Side-chain substitutions in a nanobody directed at a DUF86 protein

The target was a DUF86 domain-containing protein from Bacillota, or possibly one domain of it.

Target sequence: MIEMIKKELDILEKYTEILSVAYTYDEEAFIHEPLIYGGAERFIILGLKSIVDVCRMVIDYCNFKRTDDYREMIRTLEYKKVYPSWLSESLVKNIKYIFTLKYDYLKYMNKKELYTLLEEIIRDFRHFKKYVLEYIV

Starting nanobody sequence: QVQLVESGGGLVQAGGSLRLSCVVSGSNTMMYISGWYRQAPGKQRELVAAIDQYSAGWYVDSVKGRFTISKDNAKKTVYLQMNSLKPEDTADYFCNLWGGHNKFRAVWGQGTQVTVSS

Predicted complex (target, then binder):
Amino acid sequence: MIEMIKKELDILEKYTEILSVAYTYDEEAFIHEPLIYGGAERFIILGLKSIVDVCRMVIDYCNFKRTDDYREMIRTLEYKKVYPSWLSESLVKNIKYIFTLKYDYLKYMNKKELYTLLEEIIRDFRHFKKYVLEYIV
Amino acid sequence: QVQLVESGGGLVQAGGSLRLSCVVSGSNTMMYISGWYRQAPGKQRELVAAIDQYSAGWYVDSVKGRFTISKDNAKKTVYLQMNSLKPEDTADYFCNLWGGHNKFRAVWGQGTQVTVSS
């Protein structure tokens, strides 16, 4: 179980590295480059899915109370002191983006909003990995 | 080809309940992620609830505690149980399906109208 959690956190780090490269572009370059903003959108979604999968594995490994709500899964780790409330609040706010891929045909997400989100997402993904590793090691 | 058919909409008094169903048909398709969306006249379509392959999900704040998304894989059906309905829930409700982890294309149904009178 711990090795599966570590493997998924390594995958999250790889997504985070890709997002960090996207964030080296200034906003103007980002919003006019479909491969860059399209990639950022995809890897945000994949990274958030990895976070949910890690939360599920930690809950199962530690025998925490199971839940079928993504936000409650994220909050469960906060309540168990895996990470601080600021990270939990940010993840809970952003978790809906897992489902936005199905919505992209409706042009729901603004590219400038996506760019603004990158710094917060990169920070959150890095801290999530750090806190979860410190807890399970 | 995957097709989605929504049903269960109608006119209901405020405080009432409705259960929406979304029947999935077509080629063999694994139900990876499913969601219910709604669109009121003149407004953008918004995600109401979503459920993944492990039956874990997400709800928009305005319906949390009142609506429950569920699915029955044997019947290839996704449900939305709507309790304590309010006039602000009035909208066309649409089912959406992501047809497997190798497919990124969203699939939409025809929709079903829900009208909540005061």

The site on the target combined helical residues, including K49, Y70, R71 and F99, with loop residues D68, D69 and K102 to L106. Numbering runs sequentially along each chain rather than by an antibody scheme, and all substitutions were in the nanobody. The structures and binding effects are model predictions, and experiments might show otherwise.

Engineered into the starting design, G35W was predicted to tighten binding. Glycine in this CDR1 position had made no steady contact, whereas tryptophan grazed target F99. Nanobody D52 gained a salt bridge to target K49 but also approached the like-charged target D53, and nanobody W58 lost touch with target K96. The large ring may have filled empty space, although its light contact explained little. This mutant became the running best.

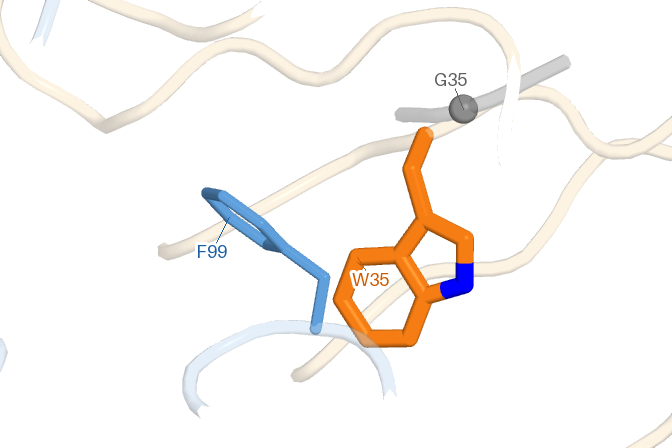
G35W beside target F99, with the old side chain gray, the new one orange and target residues blue. Throughout, dashed lines are the polar contacts of just the one model drawn; the text counts only contacts that most of the models share.

As a result of A50V+A56V+W58E, much predicted affinity was lost, and no reliable pose emerged. In CDR2, A50 had rested on target F99, A56 on target D68 and Y70, and W58 on target R71 and F99. Branched valines may have crowded the first two positions, while glutamate gave up a broad aromatic surface.

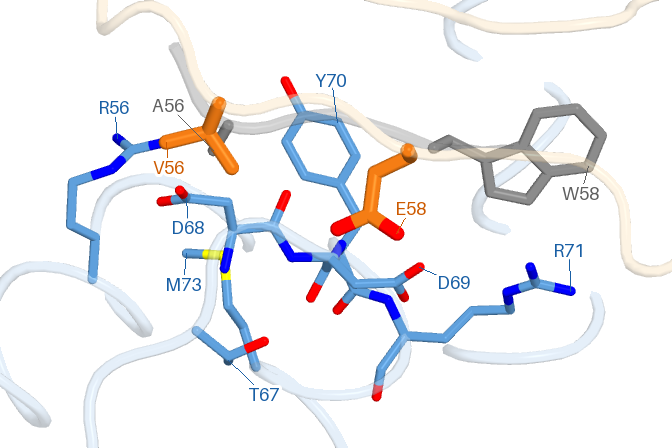
W58E and A56V overlaid on the earlier pose, near target D68, Y70 and R71.

Predicted binding after Y54W+G57R was reduced. Tryptophan lay against target R56 as tyrosine had. Arginine kept the backbone hydrogen bonds from position 57 to target D68 and Y70 and added a salt bridge to D68. However, nanobody Q53 lost a hydrogen bond to target K49, and nanobody D52 stopped packing against that lysine. These losses may have outweighed the new charge pair.

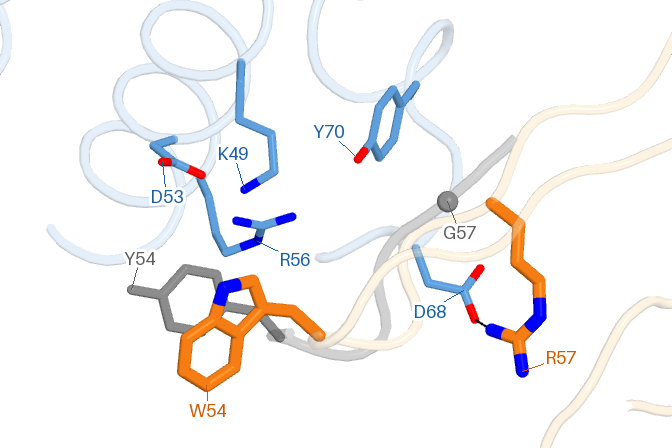
G57R and Y54W with target K49, R56, D68 and Y70.

With S55A+A56L, modelled binding came out far weaker than for the running best, and the nanobody could not be placed with confidence. S55 had only brushed target D68, while A56 sat against target D68 and Y70. Leucine may have been too bulky there, although the loss of the serine hydroxyl could also have mattered.

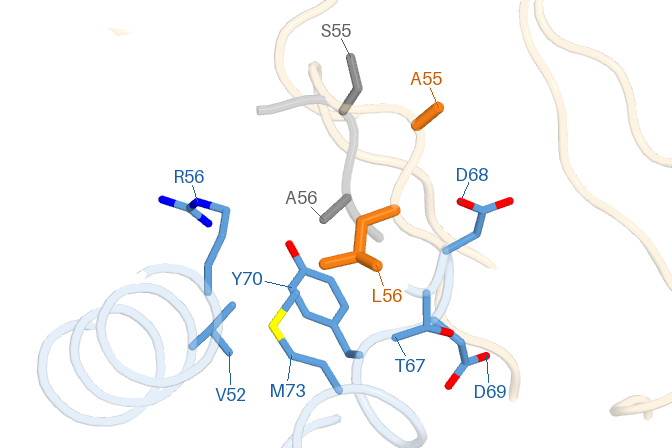
A56L and S55A near target R56, D68 and Y70.

In the presence of S55Y+A56K+W58E, computed binding appeared greatly diminished, with no settled pose. Lysine might have complemented target D68, but it and tyrosine both added bulk where small residues had been. Glutamate might likewise have paired with target R71, but could not replace a tryptophan ring against target F99.

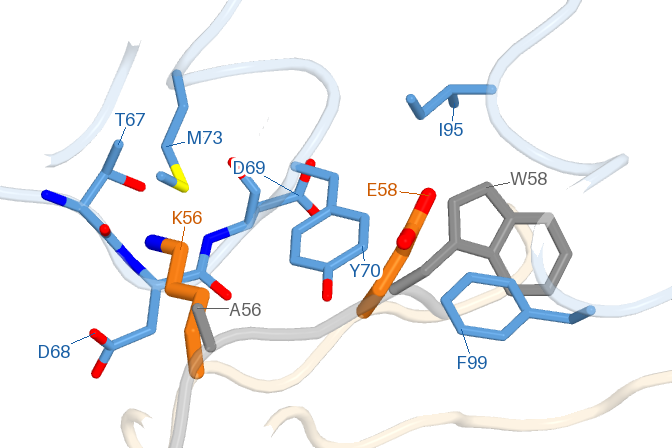
W58E and A56K overlaid on the earlier pose, near target D68, Y70 and F99.

Introduced into the running best, Y32Q+A50P+D52G was predicted to loosen binding greatly and left the pose uncertain. Nanobody Y32 had packed against target K49, and A50 against target F99. Nanobody D52 had formed salt bridges with target K49 and R56 and a hydrogen bond with target Y70. Glycine could supply none of these side-chain bonds, and proline may have distorted the strand leading into CDR2.

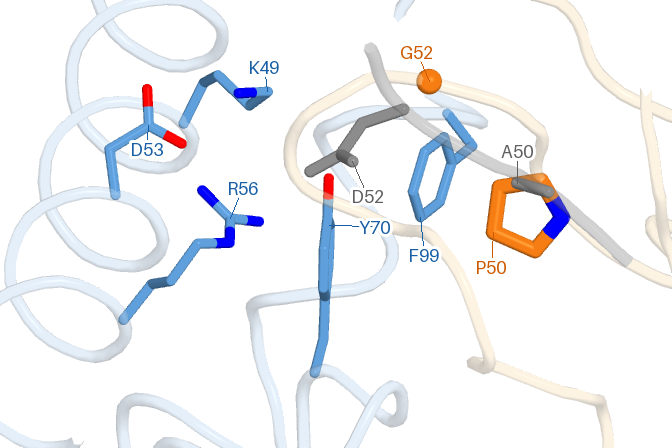
D52G and A50P overlaid on the earlier pose, near target K49, R56, Y70 and F99.

As a result of A50L+F104D+R105L, predicted affinity fell sharply, and no dependable complex was obtained. Leucine enlarged the small side chain facing target F99. In CDR3, aspartate removed the ring that had lain against target K102, while R105 had had no steady partner. Either crowding or lost packing could have been responsible.

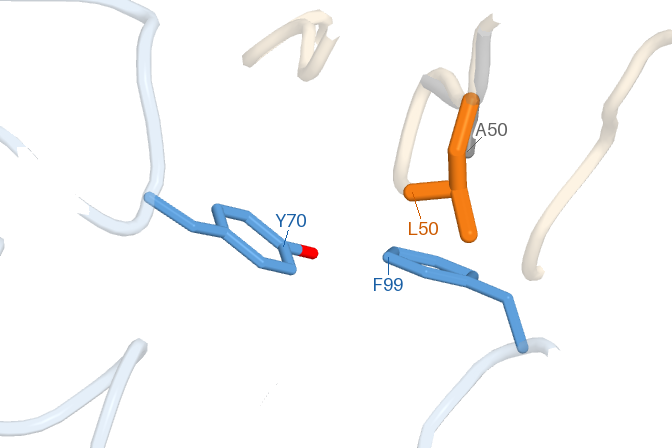
A50L overlaid on the earlier pose, near target Y70 and F99.

Predicted binding after Y54F+G57P was much reduced, with the pose unresolved. Phenylalanine retained the ring that had met target R56 and shed only a hydroxyl. Proline was the more likely cause, since it lacks an amide hydrogen and could disrupt the backbone pairing of position 57 with target D68 and Y70.

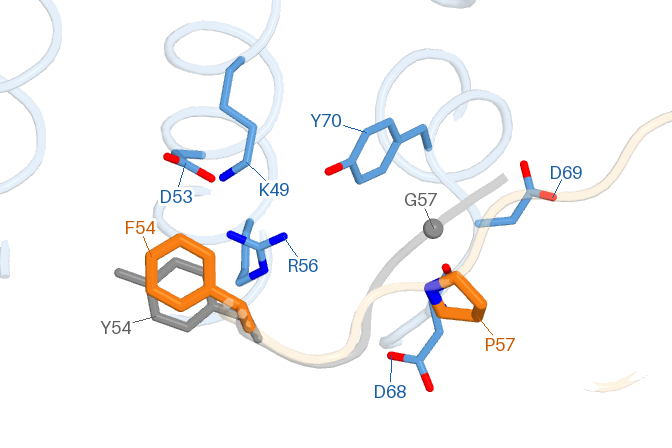
G57P and Y54F overlaid on the earlier pose, near target R56, D68 and Y70.

With Y54T+G57T+F104P, modelled binding came out far weaker, and no convincing arrangement was found. The mutant gave up aromatic contacts with target R56 and K102 and placed a branched side chain beside the backbone bonds to target D68 and Y70. The three effects could not be separated.

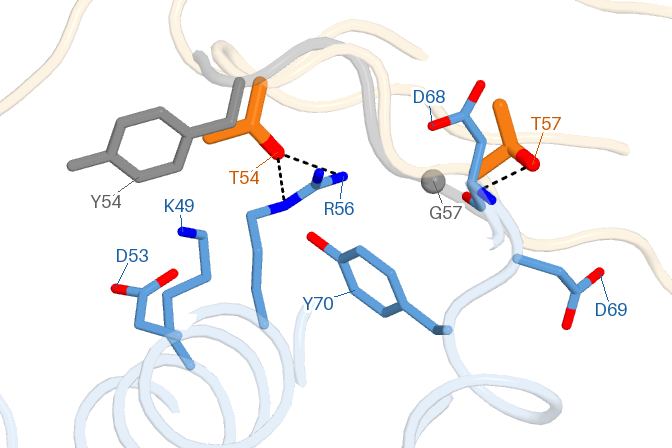
G57T and Y54T near target R56, D68, D69 and Y70.

In the presence of A56G+G57F+Y59R, computed binding appeared greatly enhanced, and the pose shifted. G56 only skimmed target D68, Y70 and F99. F57 preserved the backbone pairing and added packing against target D68 and D69. R59 kept its backbone hydrogen bond to target R71 and formed a salt bridge with target D69.

Elsewhere, nanobody W35 gained a hydrogen bond to the backbone of target F99, and nanobody W58 regained target K96. Nanobody D52 traded its contacts with target K49 for packing on F99, which nanobody L47 no longer touched. Glycine may have let CDR2 settle while the ring and positive charge engaged the acidic loop, but no substitution could be credited alone. All three were carried forward in the new running best.

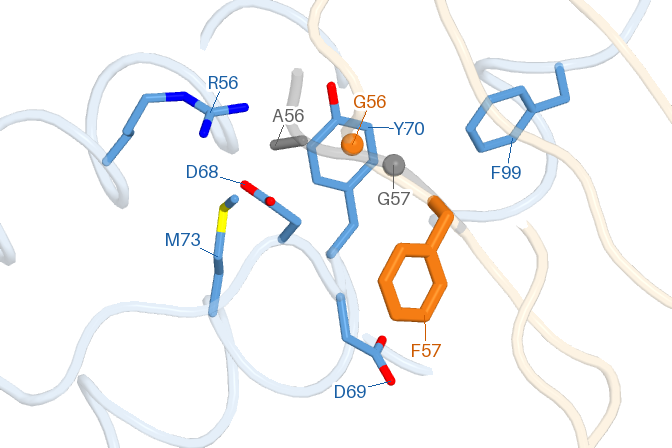
G57F and A56G with target D68, D69, Y70 and F99.

Engineered into this running best, D52T was predicted to loosen binding greatly. Aspartate had hydrogen-bonded to target Y70 and packed against Y70 and F99. The mutant adopted a different pose, with threonine against target M4. As a lone substitution, it suggested that the aspartate helped hold the nanobody in place and that a small hydroxyl-bearing residue was no replacement.

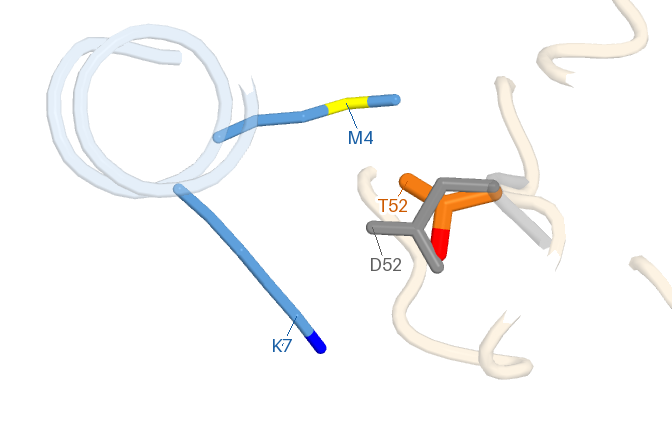
D52T with target M4 and K7, the old nanobody overlaid on the new pose.

As a result of D52L+G56D, much predicted affinity was lost, along with any reliable pose. Leucine could not hydrogen-bond to target Y70. Aspartate at position 56 added both bulk and a negative charge near target D68, which may have repelled it.

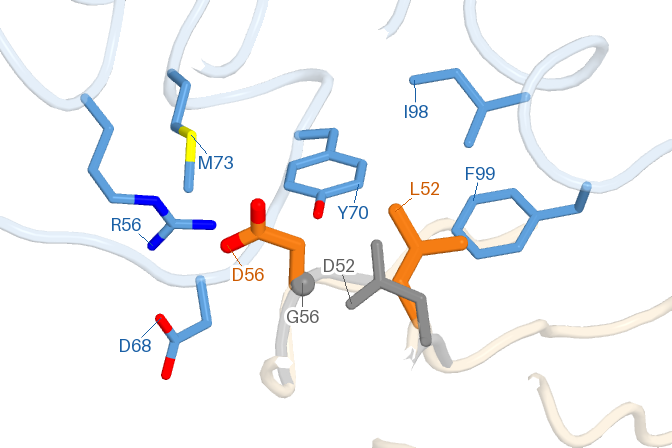
D52L and G56D overlaid on the earlier pose, near target D68, Y70 and F99.

Predicted binding after A50F was much reduced. Alanine had touched only target F99, whereas phenylalanine also reached target Y70, K96 and I98. The pose shifted, and although nanobody D52 gained a salt bridge to target R56, nanobody W35 lost its hydrogen bond to target F99 and nanobody W58 lost its packing there. The ring apparently made its own contacts at its neighbours' expense, consistent with the poor showing of the earlier mutants that enlarged position 50.

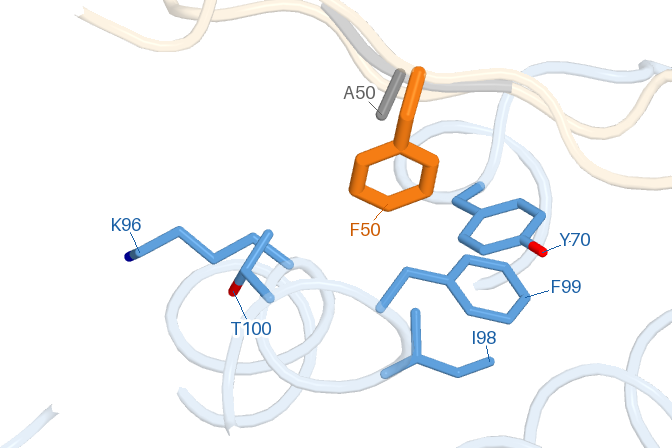
A50F among target Y70, K96, I98 and F99.

With L97A+W98H, modelled binding came out stronger than for the running best. In CDR3, position 97 kept its backbone hydrogen bond to target Y105, a bond that did not require leucine. Tryptophan had packed against target L101, whereas histidine lay against target Y103. Nanobody I33 also gained contact with Y103, and nanobody Y32 gained a hydrogen bond to target K49. The smaller pair may have fitted this tyrosine-rich target loop better, and both were kept in the new running best.

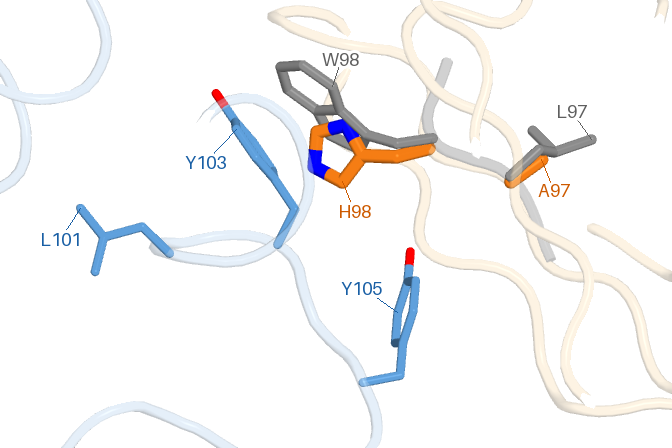
W98H and L97A with target L101, Y103 and Y105.

In the presence of G56P, computed binding appeared greatly diminished, and the pose became uncertain. Glycine had made only glancing contact with target D68, Y70 and F99, so there was little packing to lose. Proline more probably crowded the turn or restricted its backbone, next to the hydrogen bonds made by nanobody F57.

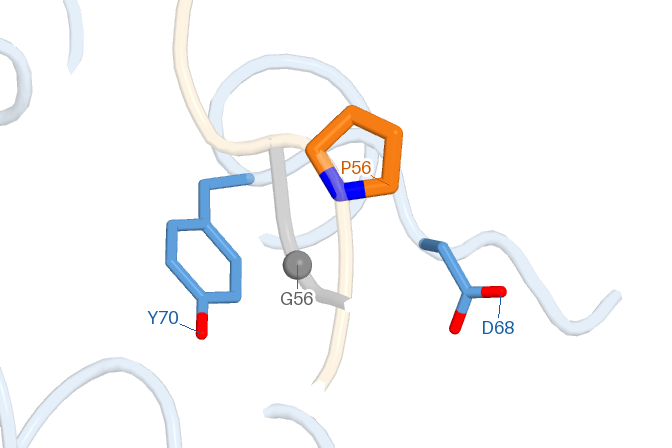
G56P overlaid on the earlier pose, near target D68 and Y70.

Introduced into the running best, D52V+Y54W+N96D was predicted to loosen binding greatly, leaving no trustworthy pose. Valine removed the hydrogen bond to target Y70, tryptophan enlarged a residue that had only grazed Y70, and aspartate put a charge where N96 had packed against target Y105. The result agreed with the other replacements of D52 without isolating it.

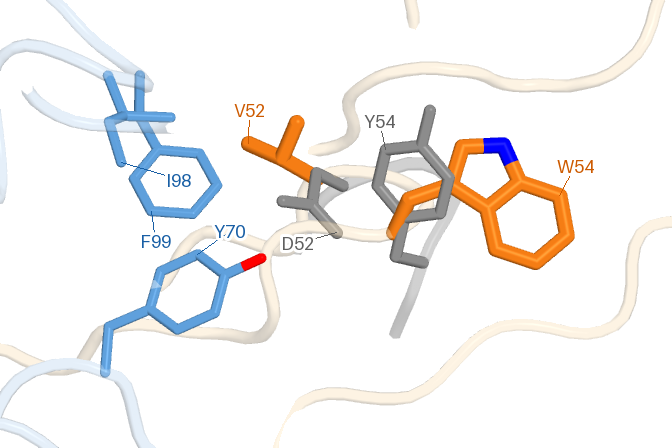
D52V and Y54W overlaid on the earlier pose, near target Y70, I98 and F99.

As a result of F57V+R59S, predicted affinity fell sharply. Both positions kept their backbone hydrogen bonds, and valine still touched target D68 and D69. Serine, however, lost the salt bridge to target D69. Nanobody K64 also lost its salt bridge to target E72 and came close to the like-charged target R71. Backbone pairing alone seemed insufficient to offset poorer charge matching and a smaller side chain at position 57.

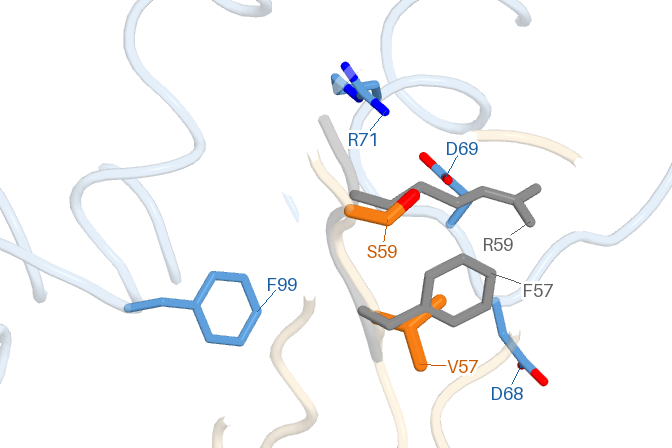
F57V and R59S with target D68, D69 and R71.

Predicted binding after S55H+F57W+R59Y was much reduced, with no well-defined pose. Histidine and tryptophan added bulk beside target D68, and restoring tyrosine at position 59 removed the positive partner of target D69. Crowding, the lost salt bridge or both could have accounted for the result.

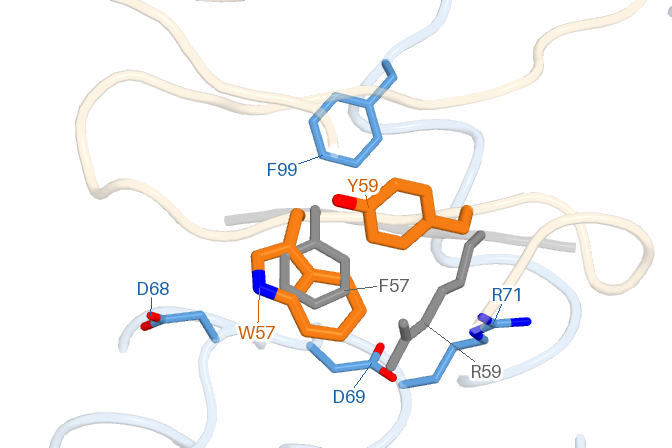
F57W and R59Y near target D68, D69 and R71.

The best design overall carried G35W+A56G+G57F+Y59R+L97A+W98H. It was predicted to bind far better than the starting nanobody, with a confidently modelled interface.

Final nanobody sequence: QVQLVESGGGLVQAGGSLRLSCVVSGSNTMMYISWWYRQAPGKQRELVAAIDQYSGFWRVDSVKGRFTISKDNAKKTVYLQMNSLKPEDTADYFCNAHGGHNKFRAVWGQGTQVTVSS

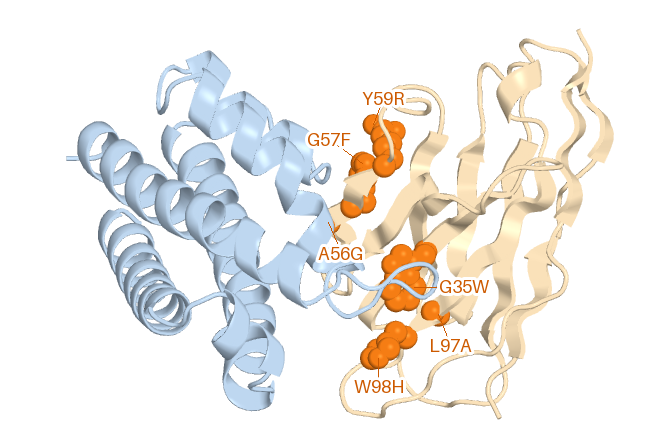
The final complex, with the target pale blue, the nanobody pale orange and side chains that differ from the start as orange spheres.

The predictions favored a binder that paired its CDR2 backbone with target D68, Y70 and R71 and matched the surrounding charges. On the nanobody, this meant glycine at 56, phenylalanine at 57 and arginine at 59 facing target D69, together with aspartate at 52 for target Y70. Framework residues D61 and K64 supplied opposite charges for target R71 and E72. Target F99 was best served by a small alanine at nanobody position 50, with tryptophans at 35 and 58. The loop bearing target Y103 and Y105 suited nanobody W35 and the compact pair A97 and H98.

The predictions disfavored enlarging nanobody position 50 and replacing D52. Mutants with a residue larger than alanine at 56, proline at 56 or 57, glutamate at 58, or loss of R59 also fared poorly, although most of these changes were tested only in combination. An added contact or salt bridge was not enough when established interactions were lost with it.